# Nanobody substitutions at the TsaB interface

The target is TsaB, the type 1 dimerization subunit of the tRNA (adenosine(37)-N6)-threonylcarbamoyltransferase complex, from an unclassified Candidatus Saccharibacteria organism.

Target sequence, possibly a single domain: MIVLLDTSTPVCRLFFNEDDWQYANEWEAHRELAKGLLAYLQSQLTAQGKTLKDITGLVAYRGPGSFTGLRIGISVLNSLAYAAQVPIVGETGDDWRAKGIARLARGENDEIVLPEYGGEANITTPRK

Starting nanobody sequence: QVQLVETGGGLVQAGGSLRLSCAASGNTSRIFLMGWYRQAPGKQRELVAAISRSGSTNYADSVQGRFTISRDNAKNAVYLQMNSLTPEDTAVYFCNARLVLRSPTELPKDYWGQGTQVTVSS

The two are predicted to dock like this:
């Protein structure tokens, strides 16, 4: 399954690509994001009868948003991609999930995702 | 505790329309997602349509373009307008509300209505 994560706000958003919104969930992480994020991922996979070994790809929302929140979420997903040897892609915009899923289906892998730094300027700036 | 009450089900001819309503009461502040699921005899329950607090929507492929979900935030209510009904739409329709989690290890918490029967005759 593909795991999609958005940590750009104090409310952490988690999605799975094999389901519509049936398995979408939100967690009011606030200042507990760094401490709780891995447990959150494991717990929500367990609720689906899955483990980290069932992950086949990762999509990280890159921003814009909270610098600290994005850095934590992206760093955890980068580490998971490395440990599990699965592809990871980073995306932006309202369609970030659909774009990420399509890139993974084409065999793309960013290997390491970086946050989209800054505010409104990043909305109009080409990707590097 | 959240309570969900559905109304609007019934018997309708193929090609007809129905409008389902669901009102949420109780501790509704944690609801981030509301929607409609259905279960036909011998089938598993499936998502029909969902709507987020911000108004973003998602539809099953089988109902796209025929069904419209909407919400009234002031009434804590969600509606499903069902047009161009076919016998394959016959099922019990359930309202669902999903709560935002406040702990990383909290299991997903859903509330369900009792269900309302929709029967589409040929």
């Amino acid at each position: 399954m593909i795991v999609l994560l958005d940590t750009s706000t104090p409310v952490c958003r988690l999605f799975f690509n094999e389901d519509d919104w049936q398995y979408a969930n939100e967690w009011e992480a606030h200042r507990e994001l760094a401490k709780g994020l891995l447990a959150y991922l494991q717990s929500q996979l367990t609720a689906q009868g899955k483990t980290l070994k069932d992950i086949t790809g990762l999509v990280a929302y890159r921003g814009p948003g909270s610098f600290t929140g994005l850095r934590i979420g992206i760093s955890v997903l980068n580490s998971l991609a490395y440990a599990a040897q699965v592809p990871i892609v980073g995306e932006t915009g309202d369609d970030w999930r659909a774009k990420g899923i399509a890139r993974l289906a084409r065999g793309e892998n960013d290997e390491i995702v970086l946050p989209e730094y800054g505010g409104e300027a990043n909305i109009t700036t080409p990707r590097k | 505790q959240v309570q969900l009450v559905e109304t609007g089900g019934g018997l309708v001819q193929a090609g007809g329309s129905l409008r389902l309503s669901c009102a949420a009461s109780g501790n509704t502040s944690r609801i981030f997602l509301m929607g409609w699921y259905r279960q036909a005899p011998g089938k598993q329950r499936e998502l029909v349509a969902a709507i987020s607090r911000s108004g973003s929507t998602n539809y099953a492929d089988s109902v796209q373009g025929r069904f419209t979900i909407s919400r009234d935030n002031a009434k804590n209510a969600v509606y499903l307008q069902m047009n161009s009904l076919t016998p394959e739409d016959t099922a019990v329709y359930f309202c669902n509300a999903r709560l935002v989690l406040r702990s990383p290890t909290e299991l997903p918490k859903d509330y369900w209505g009792q269900g309302t029967q929709v029967t589409v005759s040929s």

The site follows a target loop and strand from Asp20 to Glu28 and takes in the neighbouring helix. Numbering is sequential along each chain, with no antibody scheme, and residues belong to the nanobody unless marked as the target's. Every structure and binding outcome here is computed rather than measured.

## The starting CDR contacts

Initially, CDR2 gathers around target Trp21, CDR1 rests on the strand, and CDR3 pairs with that strand before reaching the helix. Each mutant is built on the current lead, beginning with this design.

Against that baseline, changing phenylalanine 32 to tyrosine, serine 52 to tyrosine and leucine 101 to serine sharply lowers predicted affinity. Both tyrosines hydrogen-bond to the backbone of target Ala24 while Arg98 loses its bond there, suggesting competition. Ser101 keeps the strand pairing, but Thr105 and Glu106 lose their bonds to the target helix.

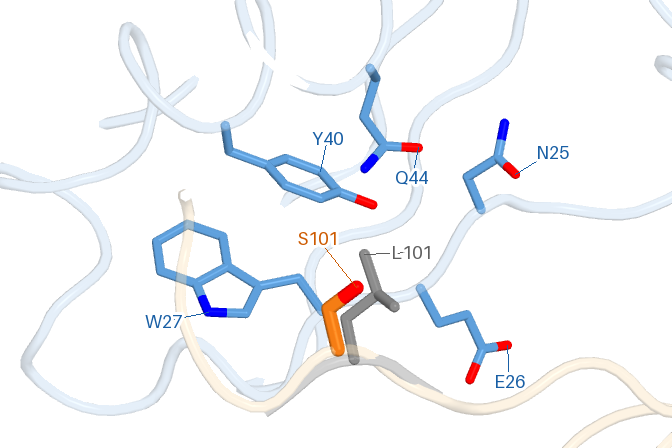
Leucine 101 to serine beside target Glu26 and Trp27, with the old side chain gray, the new one orange and target residues blue. These views use one predicted model apiece and draw its polar contacts as dashes; the discussion ignores those that don't recur across predictions.

Introducing alanine 50 to histidine, arginine 98 to serine and proline 104 to glycine greatly decreases expected affinity. No reliable pose emerges. In the lead, Ala50 touches target Trp21, Arg98 bonds to the backbone of target Trp21, Gln22 and Ala24, and Pro104 nestles against target Trp27, Gly36 and Tyr40. Disturbing any of these could be responsible.

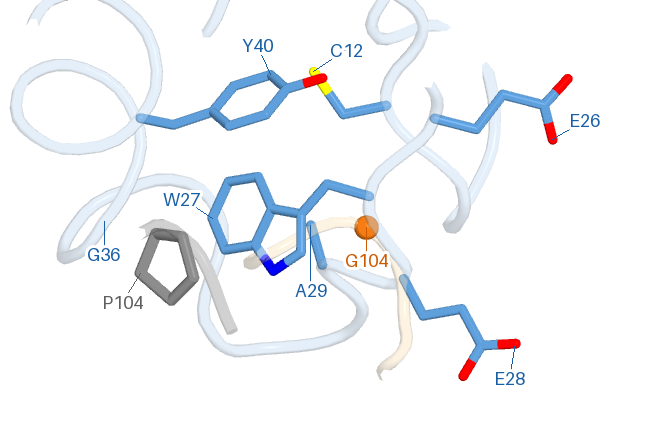
Proline 104 to glycine, overlaid on the earlier pose, near target Trp27, Gly36 and Tyr40.

Isoleucine 51 to glutamate, serine 52 to isoleucine and arginine 102 to lysine: a better predicted binder than the current lead. Where serine touches only target Trp21, Ile52 also reaches target Phe15, plausibly covering more aromatic surface. Lys102 preserves the salt bridge to target Glu28, and position 51 stays peripheral. All three substitutions carry forward.

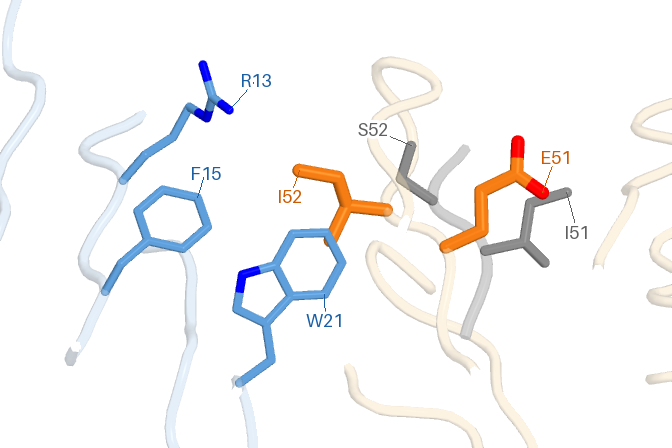
Serine 52 to isoleucine and isoleucine 51 to glutamate, with target Phe15 and Trp21.

Modelled binding after serine 54 to asparagine, threonine 57 to aspartate and proline 104 to leucine is much weaker. The nanobody cannot be placed with confidence. Ser54 and Thr57 only graze the target in the lead, so suspicion falls on losing the rigid proline against the helix, although that substitution is not isolated.

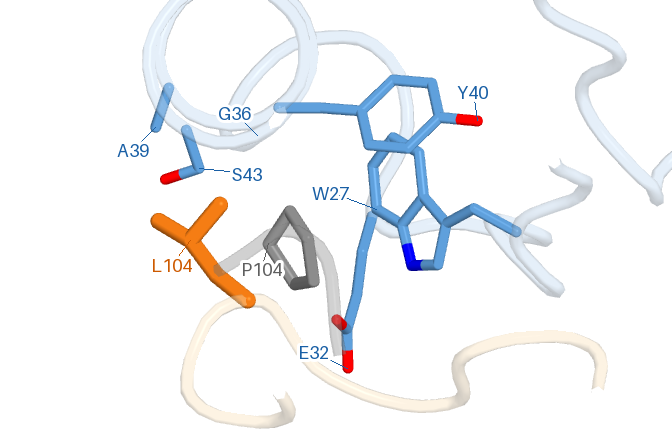
Proline 104 to leucine, overlaid on the earlier pose, near target Trp27 and Tyr40.

## CDR1 and the target strand

Relative to the current lead, phenylalanine 32 to tyrosine, leucine 33 to methionine and serine 56 to glycine lower computed affinity substantially. Tyr32 adds hydrogen bonds to the backbone of target Ala24 and Asn25, and Met33 settles against target Trp21. However, that tryptophan loses its contacts with binder positions 52, 56 and 98, which may outweigh the gains.

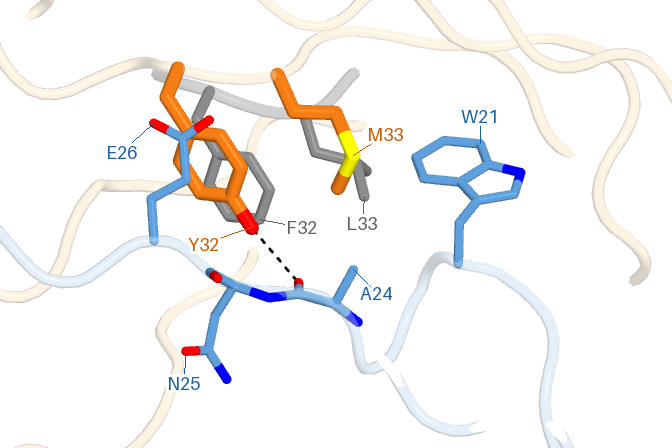
Phenylalanine 32 to tyrosine and leucine 33 to methionine, with target Trp21 and Ala24 to Glu26.

Introducing phenylalanine 32 to histidine alone greatly decreases predicted affinity. The phenyl ring lies across target Ala24, Asn25 and Glu26, whereas the smaller, polar histidine engages only the last, adding a hydrogen bond. New packing appears at target Tyr23, but Ile52, Ser56 and Arg98 again release target Trp21. Phe32 therefore seems to help seat the other loops.

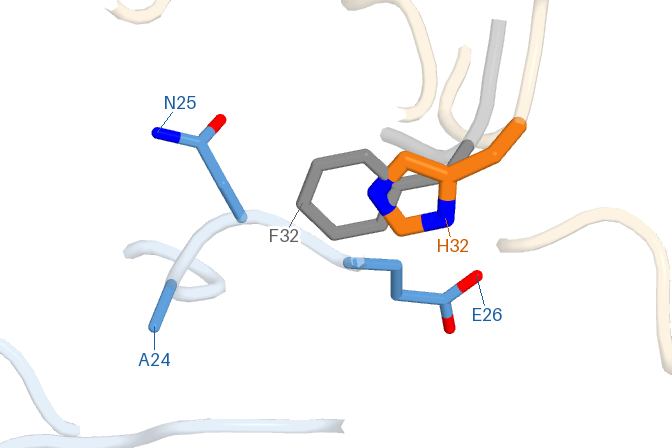
Phenylalanine 32 to histidine, with target Ala24, Asn25 and Glu26.

## CDR2 and its surroundings

Isoleucine 52 to asparagine: a poorer predicted binder than the current lead. Packing against target Phe15 and Trp21 gives way to no lasting contact, and Arg98 loses two bonds to the target backbone. Since the side chains are similar in size, the aromatic patch appears to prefer a nonpolar partner.

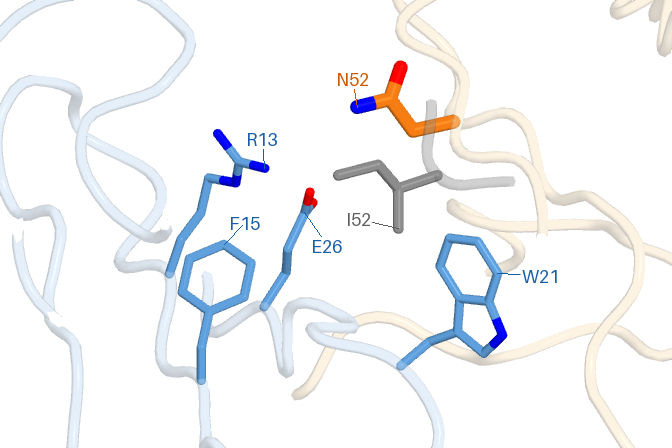
Isoleucine 52 to asparagine, with target Phe15 and Trp21.

Binding after serine 54 to aspartate and serine 103 to glycine is expected to be stronger. Previously marginal, position 54 now forms a salt bridge with target Arg13. Gly103, like the serine, only brushes target Trp27, but its flexibility may help Lys102 gain a backbone hydrogen bond there. Arg30 also gains a salt bridge to target Glu28. Both substitutions join the lead.

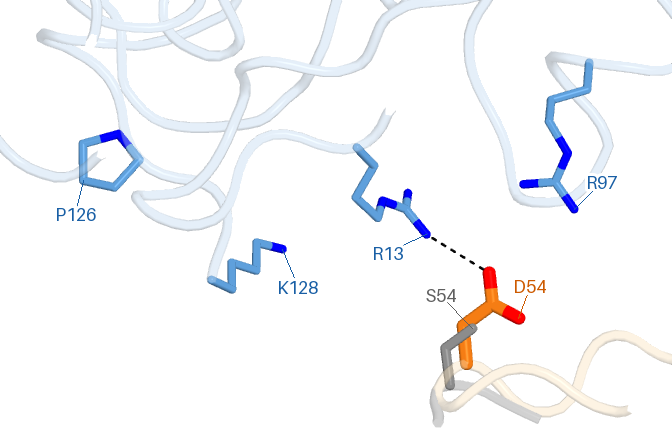
Serine 54 to aspartate, with target Arg13, Arg97 and Lys128.

With this lead as the baseline, asparagine 58 to aspartate lowers predicted affinity. Either residue rests on target Trp21, and Ser56 gains a hydrogen bond to target Arg97, so the contacts do not explain the drop. Repulsion from target Asp19 and Asp20 is one possibility.

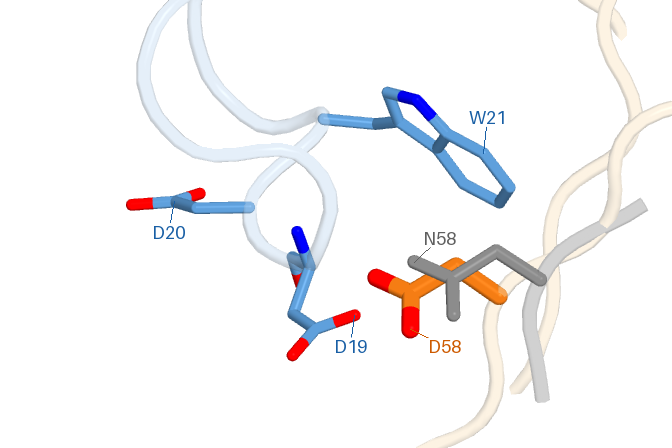
Asparagine 58 to aspartate, with target Asp19, Asp20 and Trp21.

## The helix and the interface rim

Introducing isoleucine 52 to valine and proline 108 to threonine decreases modelled affinity steeply. The nanobody docks differently: Val52 leaves the aromatic patch for target Gly65, and position 108 moves from target Gln44 to target Val11, Arg13 and Glu26. Either reduced bulk or a looser CDR3 could undermine the original pose.

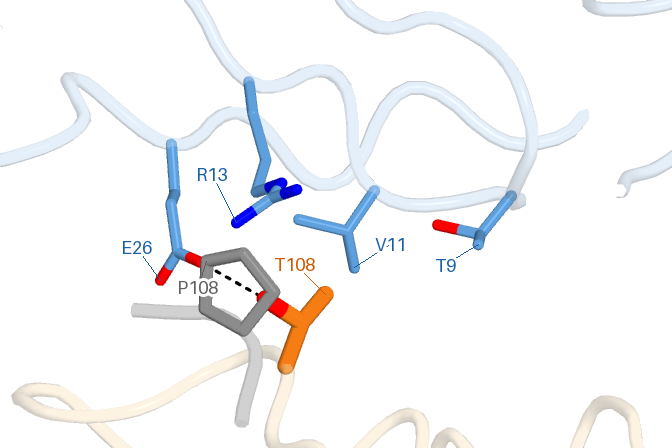
Proline 108 to threonine, with the old binder overlaid on the new pose, near target Val11, Arg13 and Glu26.

Glutamate 106, leucine 107 and proline 108, each to asparagine: a far poorer predicted binder. No dependable pose results. In the lead, Glu106 bonds through its backbone to target Gln44, Pro108 leans on the same residue, and Leu107 skims the helix. Three asparagines may fail to hold this loop shape.

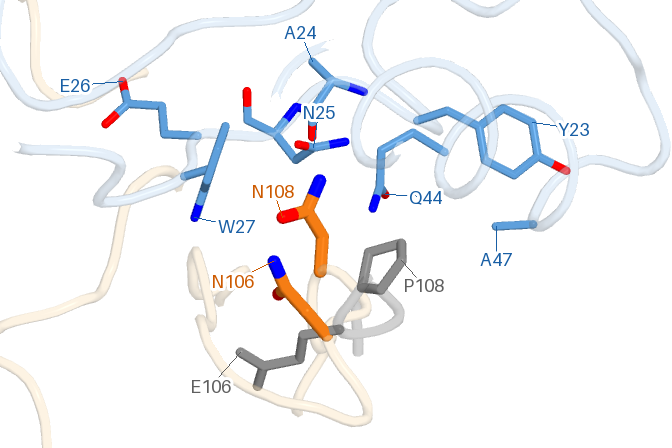
Glutamate 106 and proline 108 to asparagine, overlaid on the earlier pose, near target Gln44 and Ala47.

Computed binding after glutamate 51 to methionine is stronger, and this mutant becomes the current lead. Both side chains hardly reach target Trp21, and Arg53 loses a salt bridge to target Glu26, so the contacts leave the gain unexplained. Position 51 usually faces into a nanobody's core, where methionine may fit better than a charge.

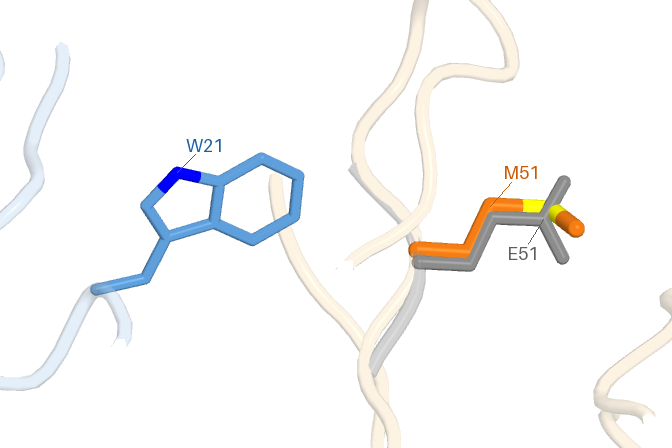
Glutamate 51 to methionine, with target Trp21.

## CDR3 along the target strand

Compared with the current lead, threonine 57 to proline with valine 100 to leucine lowers expected affinity greatly. Leu100 keeps valine's contacts with target Glu26 and Glu28 but misses target Trp27. Proline may distort CDR2, since Ile52 loses target Phe15, Ser56 loses target Trp21 and nearby Leu47 loses target Asp20.

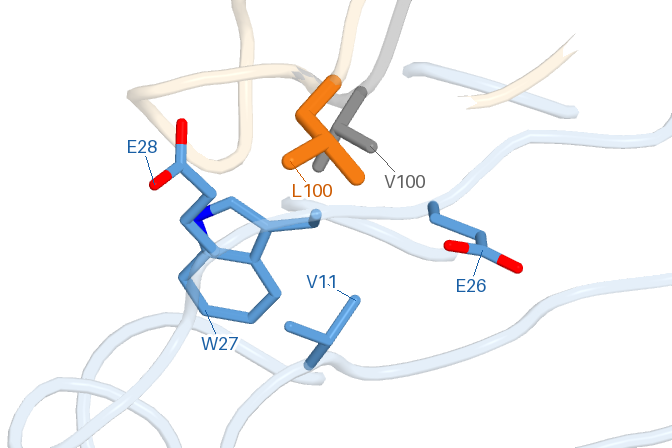
Valine 100 to leucine, with target Glu26, Trp27 and Glu28.

Introducing valine 100 to isoleucine leaves predicted affinity about unchanged. Both are beta-branched and cover target Glu26, Trp27 and Glu28, so the extra carbon apparently adds little. The lead keeps valine.

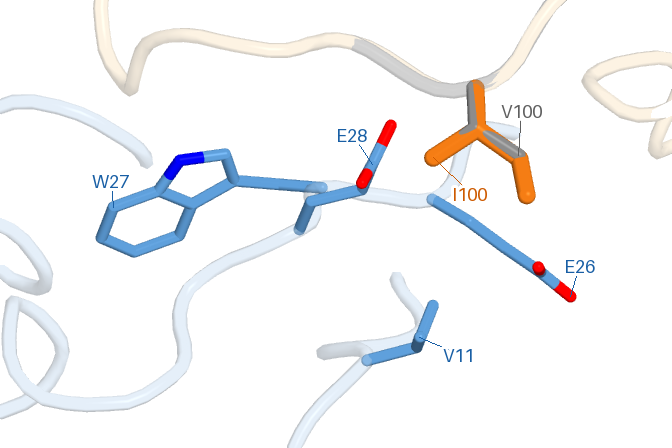
Valine 100 to isoleucine, with target Glu26, Trp27 and Glu28.

Phenylalanine 32 to histidine with glycine 103 to tryptophan: a much poorer predicted binder. Unlike glycine, Trp103 packs broadly against target Trp27 and the helix, but Thr105 loses its hold on target Ser43. His32 trades packing on target Ala24 for a hydrogen bond. Because histidine is already costly alone in an earlier lead, the tryptophan's own effect is unclear.

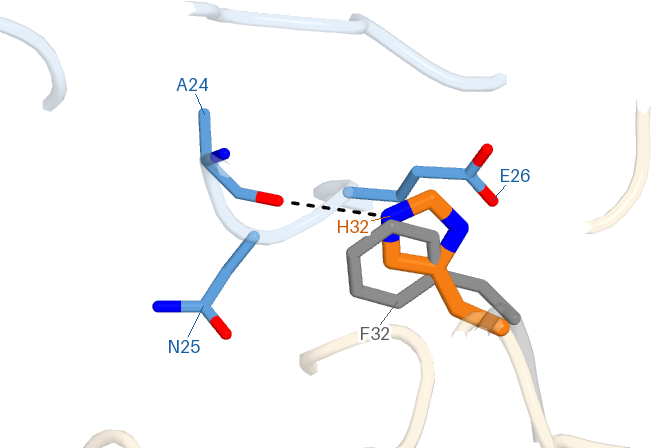
Phenylalanine 32 to histidine, beside target Ala24, Asn25 and Glu26.

Modelled binding after isoleucine 52 to serine, valine 100 to isoleucine and glycine 103 to serine is far weaker. Ser52 retains target Trp21 but loses target Phe15, while Ser103 remains marginal. Ile100 adds a contact with target Val11 and is neutral alone, which points toward one or both returns to serine.

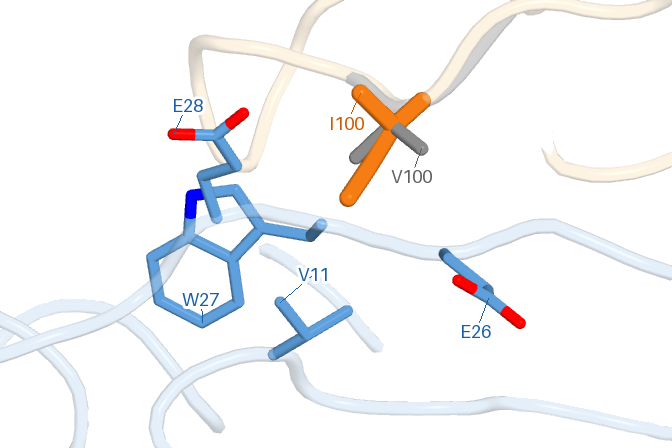
Valine 100 to isoleucine, beside target Val11 and Glu26 to Glu28.

## The whole interface

The best design overall is the lead that acquires Met51. It also carries Ile52, Asp54, Lys102 and Gly103, and is predicted to bind far better than the start, with a confidently modelled interface.

Final sequence: QVQLVETGGGLVQAGGSLRLSCAASGNTSRIFLMGWYRQAPGKQRELVAAMIRDGSTNYADSVQGRFTISRDNAKNAVYLQMNSLTPEDTAVYFCNARLVLKGPTELPKDYWGQGTQVTVSS

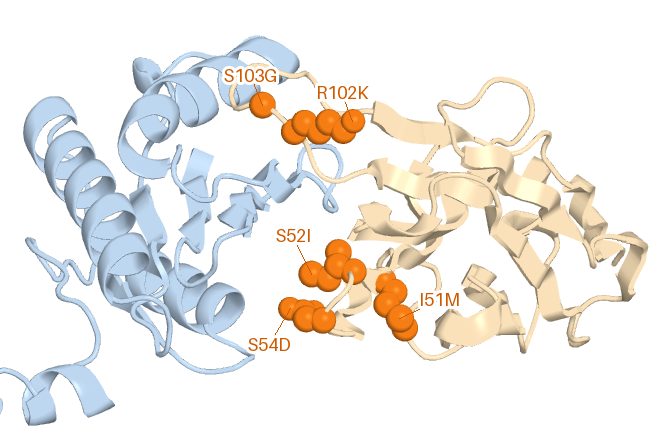
The final complex, with the target pale blue, the binder pale orange and side chains that differ from the start as orange spheres.

The predictions favor a binder that encloses target Trp21 and pairs with the adjoining strand. That means nonpolar Ile52 spanning target Phe15 and Trp21, a plain phenyl ring at 32, Arg98 bonding to the target backbone, and valine or isoleucine at 100 beside the backbone pairing of Leu101. Pro104 and the backbone of Thr105 and Glu106 hold the helix side. At the rim, methionine is preferred to glutamate at 51, while an acid at 54 facing target Arg13 and glycine at 103 are favored as a pair.

The predictions disfavor histidine at 32, polar residues at 52 and a negative charge at 58. On the less direct evidence of combined substitutions, they also argue against tyrosine at 32 and against replacing Arg98, Pro104 or Pro108. Extra hydrogen bonds do not appear to compensate for a loosened grip on target Trp21.